User: The target is dihydroneopterin aldolase from Streptococcus: MDKIVLEGCRFYGYHGAFKEEQTLGQIFLVDLELSVDLQAASLSDQLTDTVHYGMVFDSVRQLVEGEKFILIERLAGAICEQLFNEFPPIEAIKVAIKKENPPIAGHYKAVGIELERQR

The starting design is a 90-residue minibinder: GLSKEENKKFLKVFYIYADRLKQVALDKDYDEEKAEDYANLMKKILDLLDEEFREQAKEKAREMAEELAKMAKDELGEFVVELFKELAAQ

Computed backbone of the complex, before any changes:
Amino acid sequence: MDKIVLEGCRFYGYHGAFKEEQTLGQIFLVDLELSVDLQAASLSDQLTDTVHYGMVFDSVRQLVEGEKFILIERLAGAICEQLFNEFPPIEAIKVAIKKENPPIAGHYKAVGIELERQR
Amino acid sequence: GLSKEENKKFLKVFYIYADRLKQVALDKDYDEEKAEDYANLMKKILDLLDEEFREQAKEKAREMAEELAKMAKDELGEFVVELFKELAAQ
Repeated sequence: MDKIVLEGCRFYGYHGAFKEEQTLGQIFLVDLELSVDLQAASLSDQLTDTVHYGMVFDSVRQLVEGEKFILIERLAGAICEQLFNEFPPIEAIKVAIKKENPPIAGHYKAVGIELERQR
Repeated sequence: GLSKEENKKFLKVFYIYADRLKQVALDKDYDEEKAEDYANLMKKILDLLDEEFREQAKEKAREMAEELAKMAKDELGEFVVELFKELAAQ
């Protein structure tokens, strides 16, 4: 399946189970792979034949910056739900969400989740 | 304002981030952007803390700047030392 990719999207959000996360916020990294048939757009050169990744980016930003979820799994689910509703041509979504700066002691580059959803 | 318990919890988070910022300085896989991310969160904590706890956090930042200055070997390490100095002066 052809894919549209958004990689390394950075948003400041307040998701987390710790009160300190909910108060301070932090950077959330979001990667997306959207399964979309791109044959028509690849032949037509028409924006109406594809999914606008700029509009996808703004939709994701609205959720990450505007909502406060306890679990990033819930955030990822919400992203999938919203993108499926807003962009009918999307057939599947792979989403990764990472925290680089959680208030958790230890040595790691990031913690996060990756999930996949079918329409 | 924060309660005494809330101040203690945010101070603990400040110490966690101080350790992380030091690790950024010592790890070749990191860069200045990662260091700035931690420093920015630490600045937000300083703004939240009551005066006595803020002074404890700033003292930790001074200790980290001094300790790291003895260990820093490259431009990223020197950059992080300056970040700790800025935190201590805030």

How does it sit on the target?

Model: Every structure and binding effect here is computed, not measured. The binder's first helix lies across the target's helical residues K19, E20, T23 and L24 and its loop from N101 to Y108. A binder loop reaches target Y108 and K109, while the second helix meets target R10, Y12, L24, E100, N101 and K109.

User: Binder K44, in the second helix, rests against target L24 and hydrogen-bonds to its backbone and to Y12. With K44V, is predicted binding tightened or loosened?

Model: Loosened, by the look of the prediction. Valine still meets L24 but cannot make either hydrogen bond, which probably outweighs new contacts such as binder L41 with target Y12. The starting design remains the incumbent, the best so far.

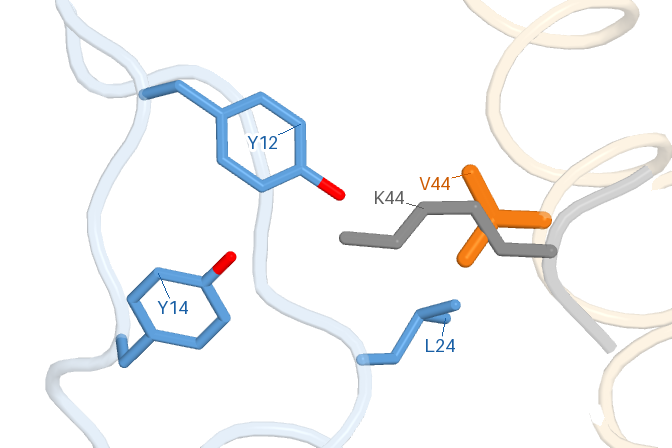
K44V beside target Y12, Y14 and L24, with the old side chain gray, the new one orange and target residues blue. These views use one predicted model apiece and draw its polar contacts as dashes; a bond that most other predictions lack is treated as absent in the text.

User: Binder F10, in the first helix, nestles against target E20, T23 and L24. Does F10T reduce predicted binding?

Model: Yes, it is predicted to reduce it sharply. Threonine makes no lasting contact, and is presumably too short to cover the helical surface that the ring spans.

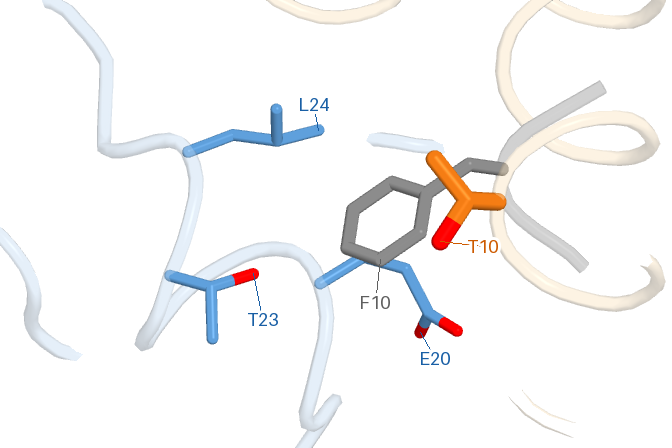
F10T with target E20, T23 and L24.

User: Binder V13, also in the first helix, touches target E20 and P103. Classify the V13L variant's predicted effect as affinity-enhancing, affinity-reducing or neutral.

Model: Affinity-reducing, as modelled. Leucine keeps both partners, but binder Y17 loses target P103, and binder F10 and K44 each lose a contact with target L24. The extra bulk may displace its neighbours.

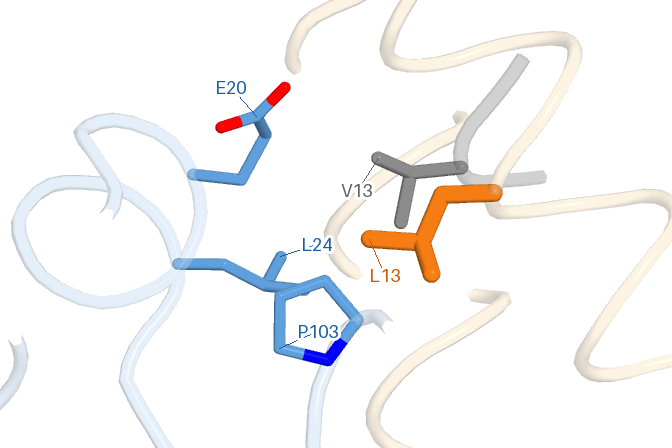
V13L with target E20, L24 and P103.

User: One turn along, binder Y17 hydrogen-bonds to the backbone of target N101 and leans on P103. True or false: Y17L would be expected to cost some binding.

Model: True, much of the predicted binding is lost. Leucine only grazes N101, and binder K34 loses its bond to the target E100 backbone. Removing both the hydroxyl and the ring likely leaves this loop poorly held.

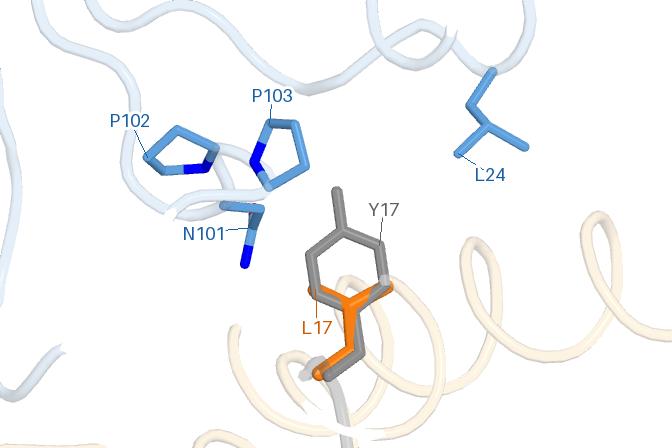
Y17L with target L24, N101, P102 and P103.

User: Binder K9, in the first helix, just brushes target E20. With K9H, is modelled binding tightened or loosened?

Model: Loosened, going by the prediction. Histidine brushes E20 too and no other contact changes, so the contacts don't explain the result.

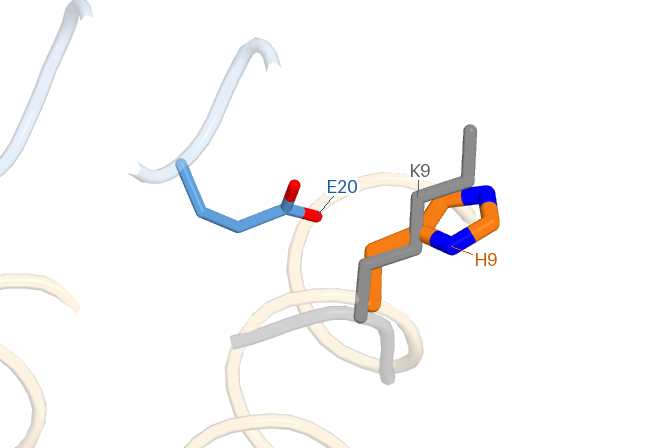
K9H with target E20.

User: Back to binder Y17, with its hold on target N101 and P103. Does Y17I reduce computed binding?

Model: Yes, computed binding falls steeply. This variant cannot be placed reliably on the target, so its contacts are unknown. Like leucine, isoleucine may lack the reach and polar tip this site calls for.

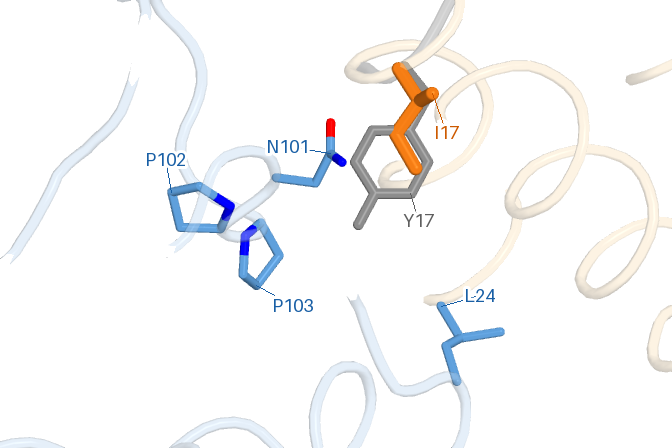
Y17I with target L24, N101, P102 and P103.

User: Y17M replaces the same tyrosine. Would you class its predicted effect as affinity-enhancing, affinity-reducing or neutral?

Model: Affinity-reducing in the prediction, though less so than Y17L or Y17I. Methionine keeps target P103 but loses the N101 bond, and binder R20 and K34 lose bonds to target Y108 and E100, respectively. Its flexible chain plausibly replaces some of the ring's nonpolar contact.

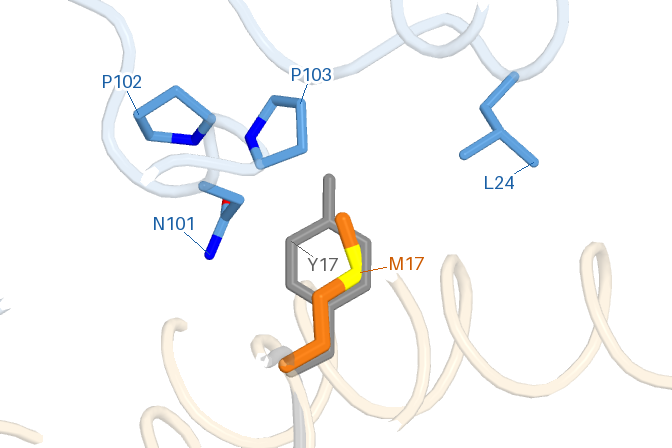
Y17M with target L24, N101, P102 and P103.

User: Binder D37, in the second helix, forms a salt bridge with target R10 but lies near the similarly negative E100. True or false: D37N would cost some predicted binding.

Model: False; predicted binding is retained. Asparagine only skims target R10, I27, E100 and N101. Losing an attraction and a repulsion together may roughly cancel out. The starting design is still the incumbent.

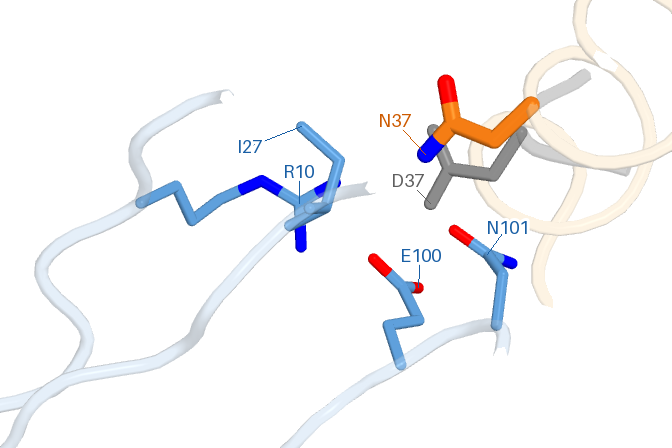
D37N with target R10, I27, E100 and N101.

User: Binder K34, in the same helix, hydrogen-bonds to the backbones of target E100 and K109. With K34N, is predicted binding tightened or loosened?

Model: Tightened, by the look of the model. Asparagine hardly reaches E100, but binder Q23 gains a bond to the target G106 backbone, and binder D29 trades packing against target K109 for a backbone hydrogen bond. The shorter side chain may let these neighbours settle against the loop. K34N is carried forward in the new incumbent.

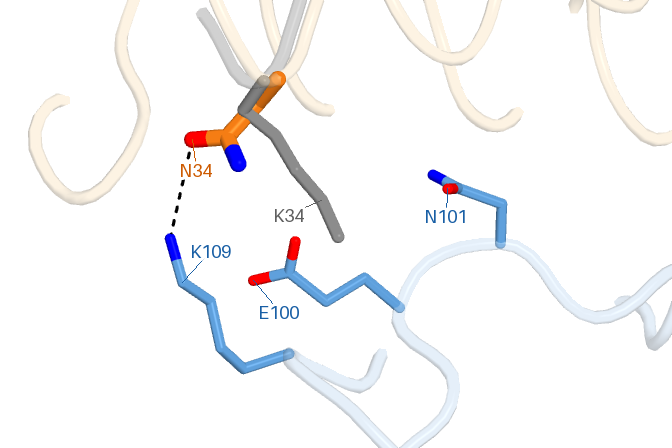
K34N with target E100, N101 and K109.

User: A turn further on, binder Y38 bonds to the backbone of target E100 and lies against N101. Does Y38L reduce the incumbent's predicted binding?

Model: No, it is predicted to increase it. Leucine keeps N101, and binder R20 now bonds to the E100 backbone, although the bond from Q23 to target G106 goes, as does K44's packing against target L24. Perhaps the smaller side chain makes room for the arginine. The incumbent becomes K34N+Y38L.

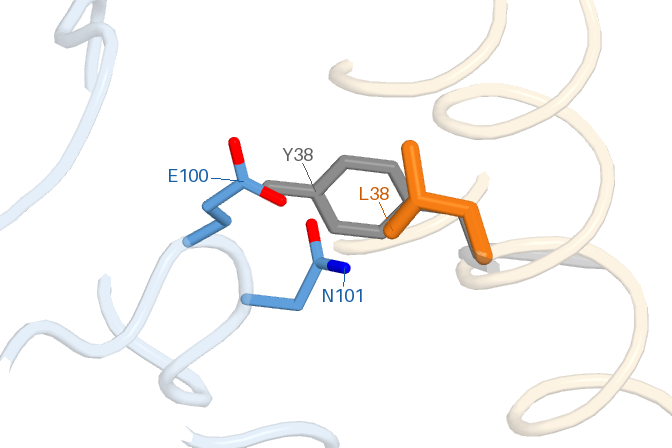
Y38L with target E100 and N101.

User: In this incumbent, Q23 in the first helix touches and hydrogen-bonds to target H107. Classify the Q23E variant, as modelled: affinity-enhancing, affinity-reducing or neutral?

Model: Neutral, as predicted, so the edit is not kept. Glutamate scarcely meets H107, and binder R20 and Y30 lose bonds to the backbones of target G106 and Y108, respectively. The contacts don't show why these losses are tolerated.

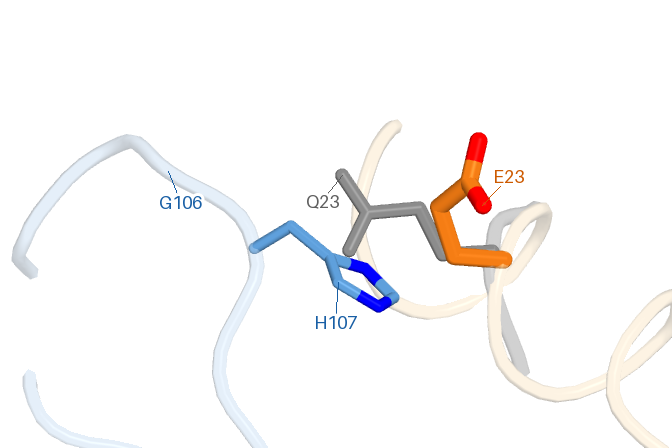
Q23E with target G106 and H107.

User: Binder F10 still covers target E20, T23 and L24. True or false: F10S would cost the binder some computed binding.

Model: True, and the computed loss is large. Serine, like threonine, finds no stable contact, which suggests that small polar side chains cannot replace the ring's broad nonpolar surface.

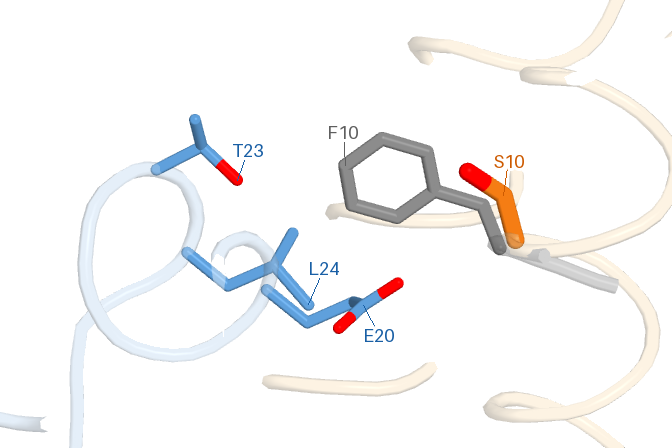
F10S with target E20, T23 and L24.

User: Binder R20, in the first helix, bonds to the backbones of target E100, G106 and Y108 and lies along Y108. With R20I, is predicted binding tightened or loosened?

Model: Loosened, the prediction suggests. Isoleucine makes only glancing contact with target I104, G106 and Y108. Binder D27 picks up target H107, but binder I16 loses target P103. The likely cost is arginine's ability to donate hydrogen bonds to backbone carbonyls across the loop.

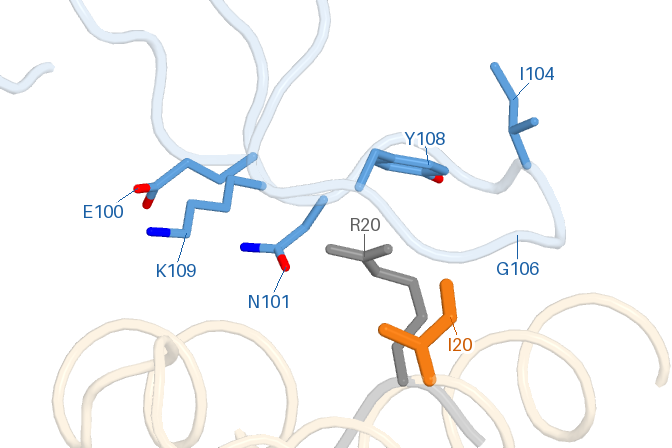
R20I with target E100, I104, G106 and Y108.

User: Binder E33, in the second helix, sits against target R10 and forms a salt bridge with it. Does E33Q reduce modelled binding?

Model: No, modelled binding holds. Glutamine stays against R10 without the charge pairing, so that bridge seems to add little. The incumbent keeps E33.

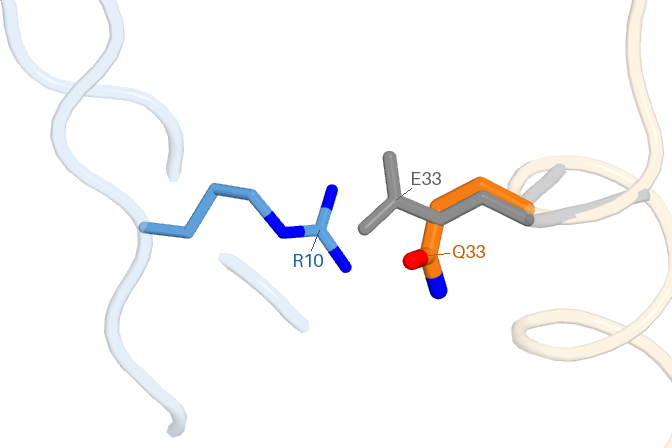
E33Q with target R10.

User: Return to binder V13, against target E20 and P103. Is the V13K variant expected to be affinity-enhancing, affinity-reducing or neutral?

Model: Strongly affinity-reducing, as computed. Lysine keeps both contacts and even bonds to the P103 backbone. However, binder I16 loses P103, and binder Y17 and R20 lose their bonds to target N101 and G106, respectively. Fitting in a long, charged chain probably unsettles the hold on the loop.

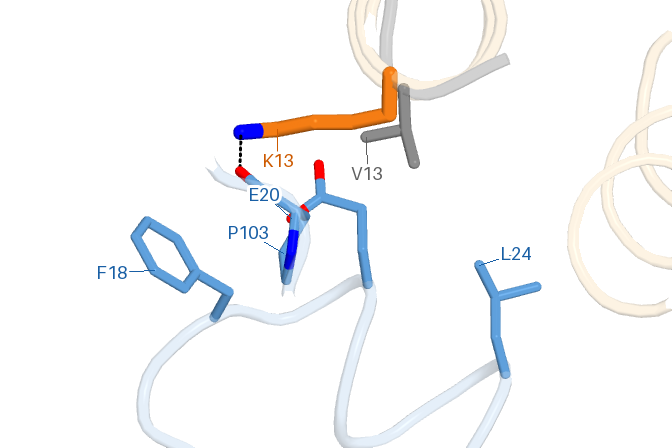
V13K with target F18, E20, L24 and P103.

User: True or false: V13D, replacing that same valine beside target E20 and P103, would cost some predicted binding.

Model: True, predicted binding drops greatly. Aspartate loses P103 and puts a negative charge beside E20. Binder K9 gains a salt bridge with E20, but again I16 loses target P103 and Y17 its bond to target N101. Repulsion may contribute, though leucine, lysine and aspartate all disturb Y17, pointing to a shared problem of fit.

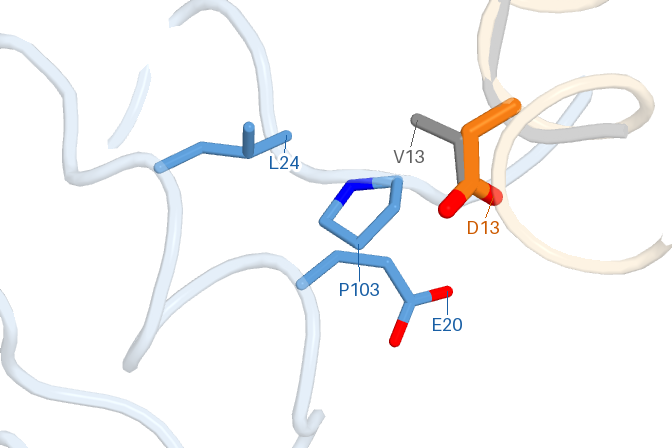
V13D with target E20, L24 and P103.

User: Binder L48, in the second helix, lightly brushes target T23 and L24. With L48Q, is computed binding tightened or loosened?

Model: Loosened, judging by the prediction. Glutamine brushes the same residues, so the contacts offer no clear cause.

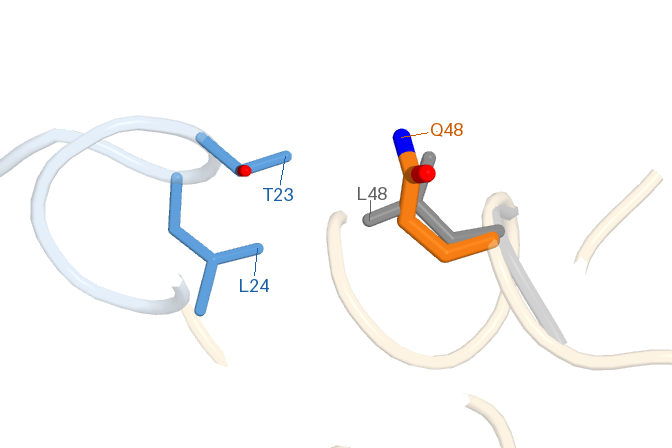
L48Q with target T23 and L24.

User: Which design comes out best overall?

Model: K34N+Y38L, with far better predicted binding than the start and a confidently modelled interface: GLSKEENKKFLKVFYIYADRLKQVALDKDYDEENAEDLANLMKKILDLLDEEFREQAKEKAREMAEELAKMAKDELGEFVVELFKELAAQ

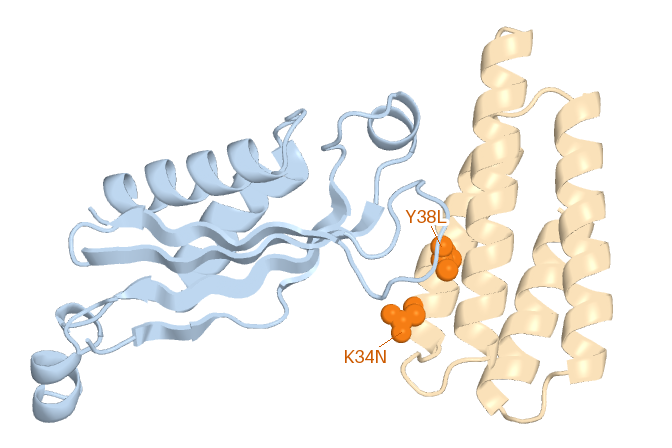
The whole final complex, with the target pale blue, the binder pale orange and the side chains changed by K34N+Y38L as orange spheres.

User: What does this target want from a binder?

Model: The predictions favor an interface carried mainly by the binder's first helix. They favor a large nonpolar ring at F10 against target E20, T23 and L24, and a compact, uncharged V13 between target E20 and P103. Against the target loop, they favor Y17, with a ring for P103 and a hydroxyl for the N101 backbone, and R20, a long hydrogen-bond donor.

On the second helix, they favor K44 for its bonds to target Y12 and L24, and the smaller N34 and L38 near target E100 and N101. Binder Q23, E33 and D37 each tolerate the similarly shaped replacement tried, while K9 and L48 fare better than their replacements despite making little contact.

The predictions argue against small polar residues at binder position 10, extra bulk or charge at 13, aliphatic replacements at 17, and short nonpolar side chains at 20 or 44.